User: What is the target, and where does the binder sit on it?

Expert: It is a DUF669 domain-containing protein from a Candidatus Pacearchaeota archaeon. The site spans helices, strands and loops, mixing hydrophobic side chains with charged ones and exposed backbone.

User: The binder is a nanobody, and residues are numbered sequentially along each chain, not by an antibody scheme.

Target: MAEELSSIVEFSVNLKDQEPPEPLPAGKYTGVIRNAEVRESQRGTMYCAVSFHIGADQYPADYKDGSDDGTTIIYRRVGLEDNPQARYGTKRFMEAIGTPLAKKFDVSEWVGLEAALEVGHDTFEGVTRAVVDRVHPA

Starting binder: QVQLQESGGGLVQAGGSLRLSCAASGSFSILRYLGWYRQAPGKQRELVAVINGDFPLAADSVKGRFTISRDNAKNTVYLQMDSLRPEDTAVYYCNARLRRGSPEKYWGQGTQVTVSS

Backbone model:
């Protein structure tokens, strides 16, 4: 036993009694970009997939289901197509996260930048998730 | 103006550990954003870790193995690299930004890390 982990696992709660944890409550938070990746949709549209991290120190006092490591929230997309509407959306996002505006930029440099987030909920097939509704300068 | 100097690179066997240091000189009481990037031969530079104020983030490829930290009294940022693998072989660069919205980015000259199998 001293040199090997047991294959037997015992939880403090019966698994049949385990409910889904509550998502981060809707509200306003400061988020830090944890990941930013250029991706291509099935239709060939280019976008940046951005996820934010919200520290556990910002949890409302009555929120008990959150991880001690904080919560990662995915901002769905920042459009990267080279047209006026997508460029304006990208401009607004870059202003919100506090990065200099430039014709050429590297989305990996967005990691670590903070923004003010309006967090809401989205429910799909019975699963409720916290989502980023709006992004503002911090 | 900020000048960055990396140190602590070298040759290490797989599974080993190494601690990189980056000493900052100049006026940097406003260096909120510090980070480490790396570039392997024939590859693009990639993010390894950043620290925003006191909040560290590591890239997924090194999460759980590498830890970024800072010591403001010594004006130094560190990268503790544990459980090193041959694919971690690269030149490691320290990076700094003054503050939110600033176009100015500062880079060190880099330090070579070579991980042998």
């Amino acid at each position: 036993m001293a040199e090997e982990l047991s294959s037997i696992v015992e939880f403090s709660v019966n698994l049949k009694d385990q409910e889904p944890p509550e998502p981060l409550p809707a509200g306003k938070y400061t988020g830090v970009i944890r990941n930013a990746e250029v991706r291509e949709s099935q239709r060939g549209t280019m976008y940046c997939a951005v996820s934010f991290h919200i520290g556990a120190d910002q949890y409302p006092a009555d929120y008990k289901d959150g991880s001690d490591d904080g919560t990662t929230i995915i901002y769905r997309r920042v459009g990267l197509e080279d047209n006026p509407q997508a460029r304006y959306g990208t401009k607004r996002f870059m202003e919100a996260i506090g990065t200099p505006l430039a014709k050429k930029f590297d989305v990996s440099e967005w990691v670590g930048l903070e923004a003010a987030l309006e967090v809401g909920h989205d429910t799909f097939e019975g699963v409720t998730r916290a989502v980023v509704d709006r992004v503002h300068p911090a | 103006q900020v000048q960055l100097q990396e140190s602590g690179g070298g040759l290490v066997q797989a599974g080993g550990s190494l601690r990189l240091s980056c000493a900052a000189s100049g006026s940097f009481s406003i260096l909120r954003y510090l980070g480490w990037y790396r570039q392997a031969p024939g590859k693009q530079r990639e993010l390894v870790a950043v620290i925003n104020g006191d909040f560290p983030l590591a890239a997924d490829s090194v999460k759980g193995r590498f830890t970024i930290s800072r010591d403001n009294a010594k004006n130094t940022v560190y990268l503790q690299m544990d459980s090193l693998r041959p694919e971690d072989t690269a030149v490691y660069y320290c990076n700094a930004r003054l503050r939110r919205g600033s176009p100015e980015k500062y880079w060190g000259q880099g330090t070579q890390v070579t991980v042998s199998s």

How do they meet?

Expert: Every structure and change in binding described here is a prediction, not a measurement. The binder's Arg45, Arg97 and Lys105 form salt bridges with target Glu109, while its Arg32, Tyr33 and Asn52 engage target Glu114. Binder Leu47 and Val50 cover target Val111, and CDR3 lies along the target from Ala96 to Pro100. This design is our first baseline.

User: With glycine in place of Tyr33 and leucine in place of Arg97, does the binder become less sticky?

Expert: Yes, it is predicted to be far less sticky. In the baseline, Tyr33 in CDR1 rests on target Leu113 and hydrogen-bonds to Glu114, while Arg97 in CDR3 holds both the charge and the backbone of target Glu109. Neither new side chain can make those polar bonds, and no reliable bound structure emerges. The effects of the two mutations cannot be separated.

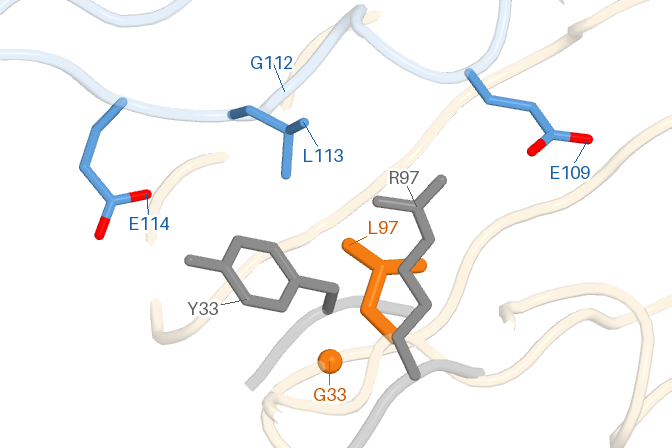
Glycine in place of Tyr33 and leucine in place of Arg97, overlaid on the earlier pose near target Glu109, Leu113 and Glu114, with old side chains gray, new ones orange and target residues blue. Each close-up shows one of several predicted models, with close polar atoms joined by dashes; only those that persist from model to model count as bonds in the text.

User: Give a verdict on isoleucine in place of Tyr33 with tyrosine in place of Phe55: tighter, looser or the same?

Expert: Looser, by prediction. Isoleucine cannot keep the hydrogen bond to target Glu114, and tyrosine adds a hydroxyl to the CDR2 ring that lies against target Val32 and His53. The binder's placement becomes uncertain, and either mutation could be responsible.

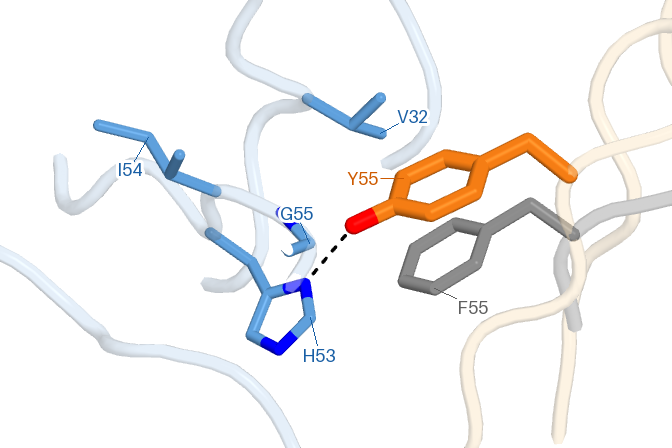
Tyrosine in place of Phe55, beside target Val32 and His53.

User: If we introduce asparagine in place of Arg97, should we expect an improvement?

Expert: No, expect a steep decline. Asparagine is neutral and shorter, so it cannot reproduce the salt bridge to target Glu109 and may not reach its backbone. With no dependable pose for this design, the baseline appears to lean heavily on that arginine.

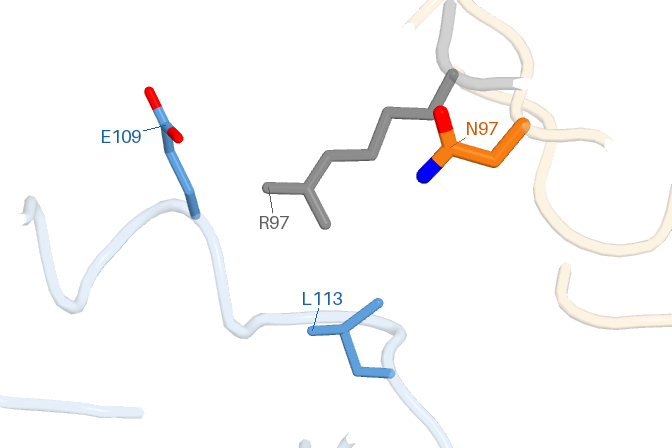
Asparagine in place of Arg97, with target Glu109 and Leu113.

User: How does binding shift, if at all, with phenylalanine in place of Leu57?

Expert: Predicted binding shifts sharply downward. Leu57 in CDR2 nestles against target Arg34, whose long side chain offers some nonpolar surface. A rigid aromatic ring may be too bulky there, though the new complex is too uncertain to show it.

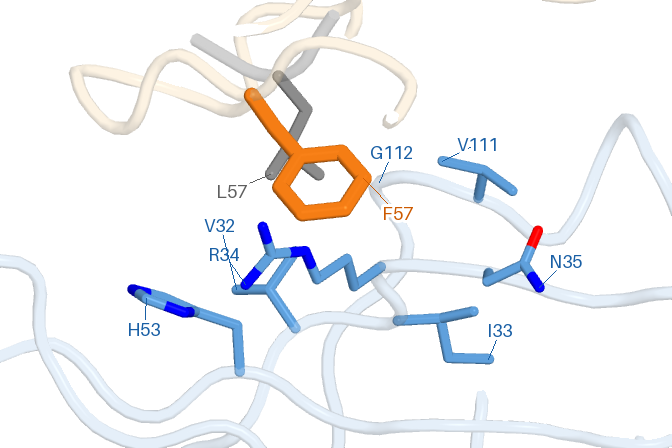
Phenylalanine in place of Leu57, among target Val32, Arg34, His53 and Val111.

User: Does glutamine in place of Phe55 make the binder less sticky?

Expert: Yes, much less sticky in the prediction. The ring that covers target Val32 and His53 gives way to a flexible polar chain, and the binder has no clear placement. This suggests that the patch prefers a broad hydrophobic face.

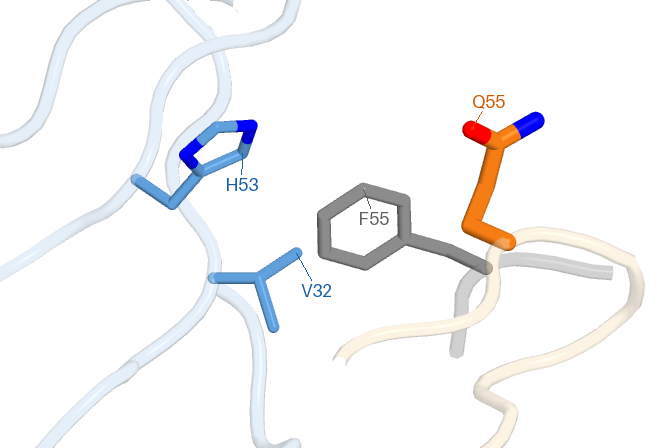
Glutamine in place of Phe55, next to target Val32 and His53.

User: Tighter, looser or the same with aspartate in place of Arg97?

Expert: Far looser, as modelled. The salt bridge and backbone hydrogen bond to target Glu109 are traded for a negative charge near that same glutamate. Repulsion is plausible, but there is no trustworthy structure to confirm it.

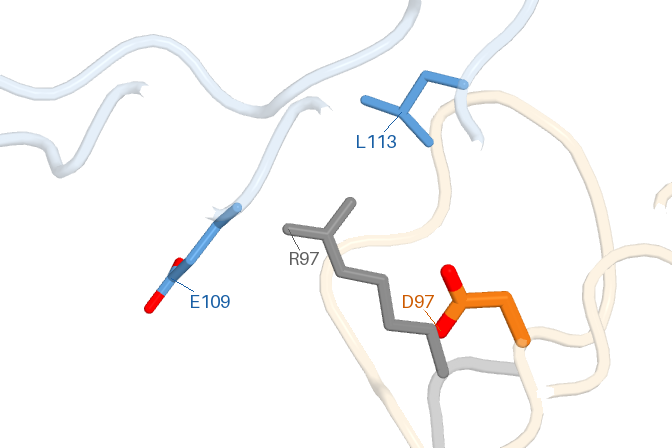
Aspartate in place of Arg97, near target Glu109 and Leu113.

User: Should we expect alanine in place of Arg100 to improve the binder?

Expert: No, expect a large decline. This CDR3 arginine hydrogen-bonds to the target backbone at Ala96 and Glu114 and lies across Ile97 and Gly98. A methyl group has neither that reach nor those hydrogen-bond donors, which may be why no convincing complex is found.

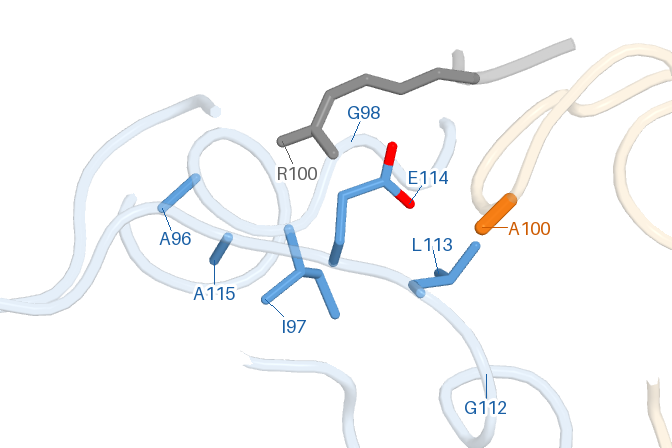
Alanine in place of Arg100, overlaid on the earlier pose by target Ala96, Ile97, Gly98 and Glu114.

User: How does binding shift with arginine in place of Tyr33 and valine in place of Arg97?

Expert: It is predicted to shift upward, and this design becomes the baseline. The tyrosine's bond to target Glu114 goes, but Arg33 hydrogen-bonds to the target backbone at Ser108 and Val111 and lies against Glu109, Gly112 and Leu113. Val97 gives up the bonds to target Glu109 and only grazes Leu113. Binder Arg32 gains hydrogen bonds to the backbone of target Ile97 and Gly98, plus contact with Leu113, as binder Arg100 lets go of target Ala96 through Gly98.

The new arginine may take over near target Glu109, which would explain why losing Arg97 is tolerated here and not earlier. Still, neither mutation can be credited alone.

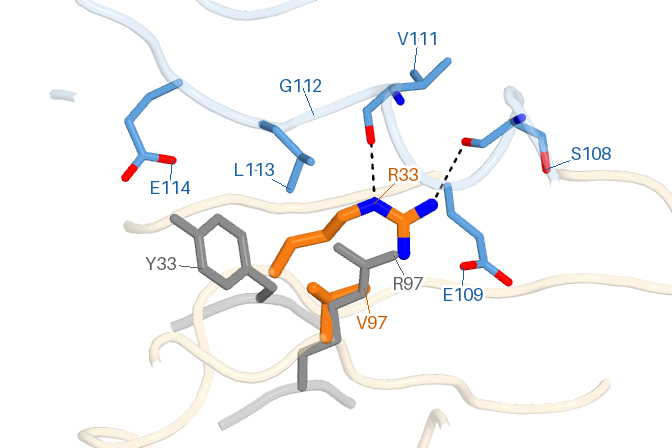
Arginine in place of Tyr33 and valine in place of Arg97, with target Ser108, Glu109, Val111 and Leu113.

User: With glycine in place of Leu57, is the binder less sticky?

Expert: Yes, it is computed to be far less sticky. Glycine removes the side chain resting on target Arg34 and may loosen CDR2, and the bound arrangement is left in doubt. Since phenylalanine also fares badly, this position seems to need a particular size and shape.

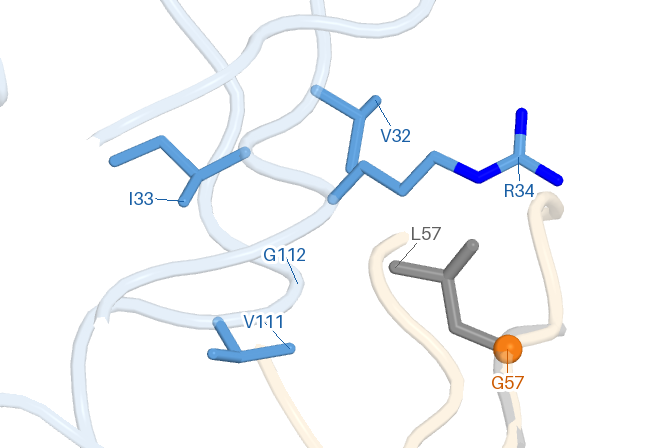
Glycine in place of Leu57, overlaid on the earlier pose near target Arg34 and Val111.

User: What is the verdict on threonine in place of Gly101?

Expert: Tighter predicted binding, so it joins the baseline. Gly101 in CDR3 just brushes target Pro100, and Thr101 makes no lasting contact with the target. Elsewhere, framework Tyr37 gains hydrogen bonds to the backbone of target Ser108 and Glu109, and binder Arg100 gains a salt bridge to target Glu114. Binder Arg32 loses its hold on target Leu113 and the Glu114 backbone, and binder Lys105 loses packing against target Glu109. Threonine may act indirectly by restricting the loop's shape.

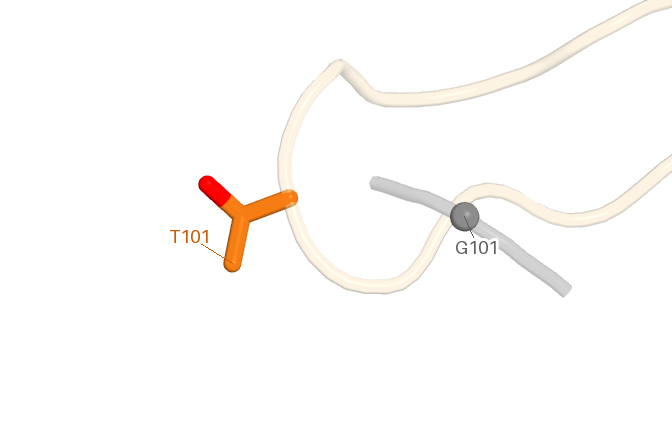
Threonine in place of Gly101, with the old binder overlaid on the new pose and no target residue near enough to draw.

User: If we put threonine in place of Leu57, should the binder improve?

Expert: No, expect a decline. Thr57 settles against target Val111 instead of Arg34, and binder Arg33 loses its hydrogen bond to the backbone of target Ser108. The shorter, more polar side chain apparently cannot fill leucine's space.

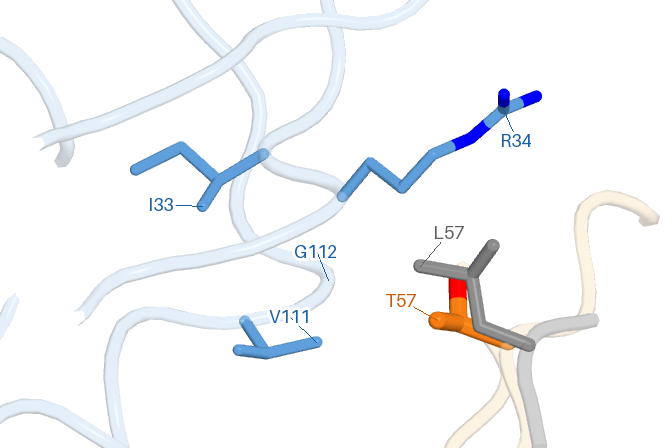
Threonine in place of Leu57, with target Arg34 and Val111.

User: Which way does binding move, if at all, with tyrosine in place of Arg32?

Expert: Far downward, according to the prediction. Arg32 in CDR1 ties two parts of the target together, bonding to the backbone of Ile97 and Gly98 while forming a salt bridge with Glu114. Tyrosine lacks the charge and the multiple donors, which probably explains why the design has no well-defined pose.

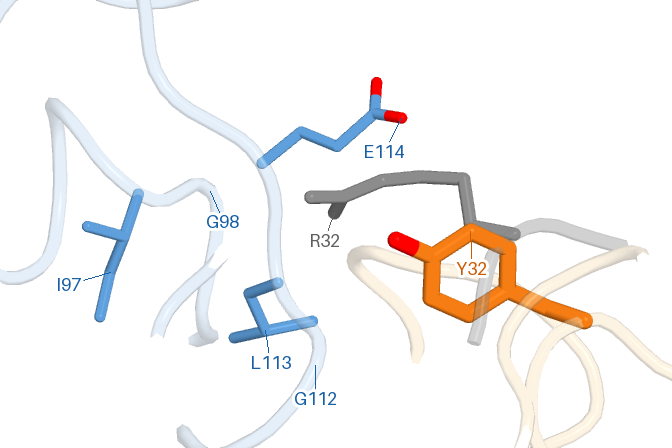
Tyrosine in place of Arg32, near target Ile97, Gly98 and Glu114.

User: Does the binder become less sticky with threonine in place of Arg99?

Expert: No, it is predicted to be about equally sticky, and the baseline keeps Arg99. That CDR3 residue only skims target Gly98, and threonine has no stable contact. Binder Arg100 picks up hydrogen bonds to the target backbone at Ala96, Ile97 and Glu114, but these bring no clear net benefit.

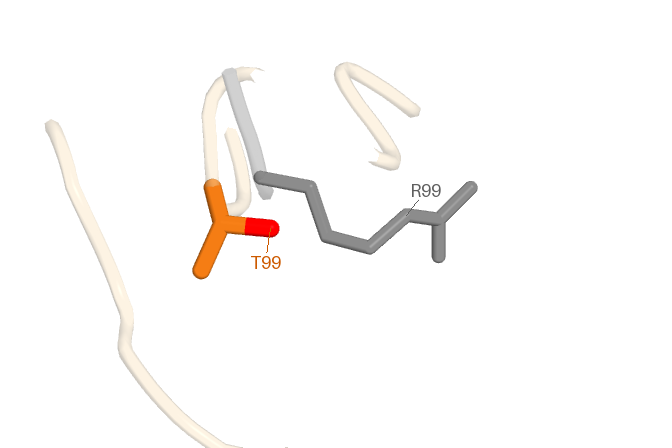
Threonine in place of Arg99, with no target residue close enough to show.

User: Give a verdict on valine in place of Pro103: tighter, looser or the same?

Expert: Looser, as computed. Both residues sit against target Gly98, Thr99 and Pro100, so the local contacts do not explain it. Binder Arg100, however, loses its salt bridge to target Glu114 and its contact with Ala138, even as it and binder Arg32 gain hydrogen bonds to the target backbone. Proline's rigidity may help keep CDR3 in a favorable shape.

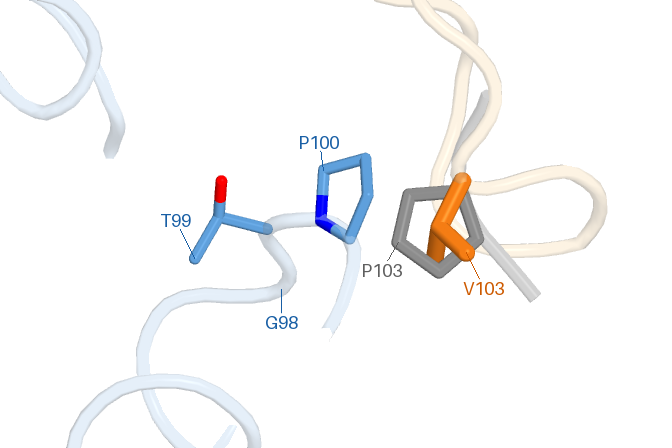
Valine in place of Pro103, alongside target Gly98, Thr99 and Pro100.

User: Should we expect an improvement from glycine in place of Asn52?

Expert: No, expect a severe decline. Asn52 in CDR2 hydrogen-bonds to target Glu114 and to the backbone of Gly112. Glycine has no side chain for either bond, and the binder's position becomes unreliable, suggesting that this small amide is an anchor.

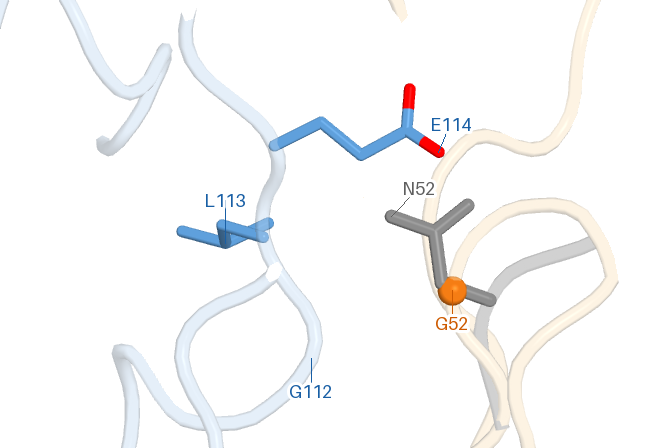
Glycine in place of Asn52, by target Gly112, Leu113 and Glu114.

User: How does binding shift with leucine in place of Arg33?

Expert: Modelled binding shifts upward, making this the new baseline. Arg33's hydrogen bonds to the target backbone at Ser108, Glu109 and Val111 disappear, while Leu33 keeps the contact with target Gly112 and Leu113. Binder Tyr37 loses its hydrogen bonds to target Ser108 and Glu109, but it and framework Trp107 now press against that glutamate.

Leucine may suit this hydrophobic spot because burying it carries less of a desolvation cost than burying a charge. The earlier isoleucine is not a clean comparison, since that design also has Tyr55 and Arg97.

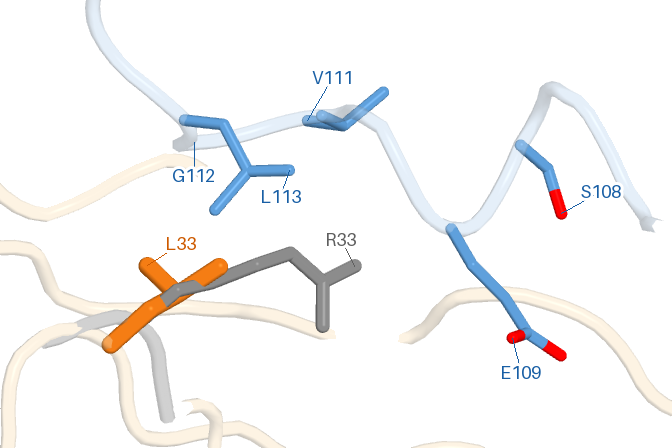
Leucine in place of Arg33, with target Ser108, Glu109, Val111, Gly112 and Leu113.

User: With glycine in place of Ser29, is the binder less sticky?

Expert: No, its predicted stickiness is about the same, so Ser29 stays. Neither residue at this CDR1 position keeps in touch with the target, so there seems little to gain or lose.

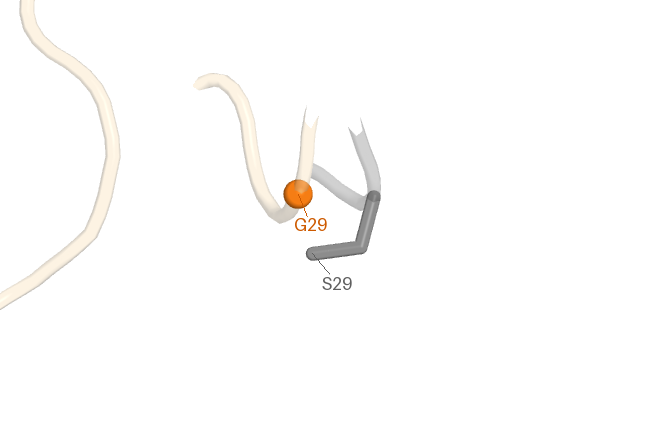
Glycine in place of Ser29, with no target residue within drawing range.

User: Which design is best overall?

Expert: The one with leucine in place of Tyr33, valine in place of Arg97 and threonine in place of Gly101. It is predicted to bind far better than the start, and its interface is modelled with confidence.

Its sequence is: QVQLQESGGGLVQAGGSLRLSCAASGSFSILRLLGWYRQAPGKQRELVAVINGDFPLAADSVKGRFTISRDNAKNTVYLQMDSLRPEDTAVYYCNAVLRRTSPEKYWGQGTQVTVSS

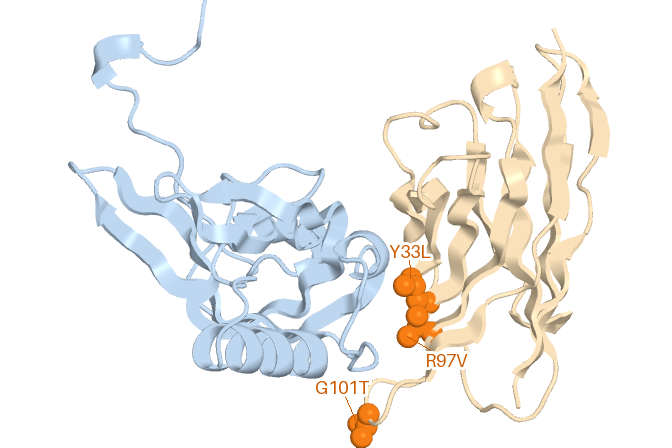
The whole final complex, with the target pale blue, the binder pale orange and the side chains that differ from the start as orange spheres.

User: What does this target want from a binder?

Expert: The predictions favor a hydrophobic center flanked by positive charges. Binder Leu33 and Val97 cover target Leu113, while binder Leu47 and Val50 cover target Val111. Target Glu114 takes salt bridges from the binder's Arg32 and Arg100 and a hydrogen bond from its Asn52. Target Glu109 pairs with the binder's Arg45 and Lys105 and is lined by its Tyr37 and Trp107, though no mutation probes those positions.

At the edges, the predictions favor the binder's aromatic Phe55 against target Val32 and His53, and its medium-sized, nonpolar Leu57 against target Arg34. In CDR3 they prefer Thr101 and Pro103, probably for loop shape, while binder positions 29 and 99 tolerate the mutations tried.

They argue against stripping the charge and reach from the binder's Arg32 or Arg100, removing the Asn52 amide, making position 55 polar or resizing Leu57. They also disfavor asparagine or aspartate in place of Arg97. That arginine is replaced with a predicted gain only alongside a mutation at position 33, so the two positions are best designed together.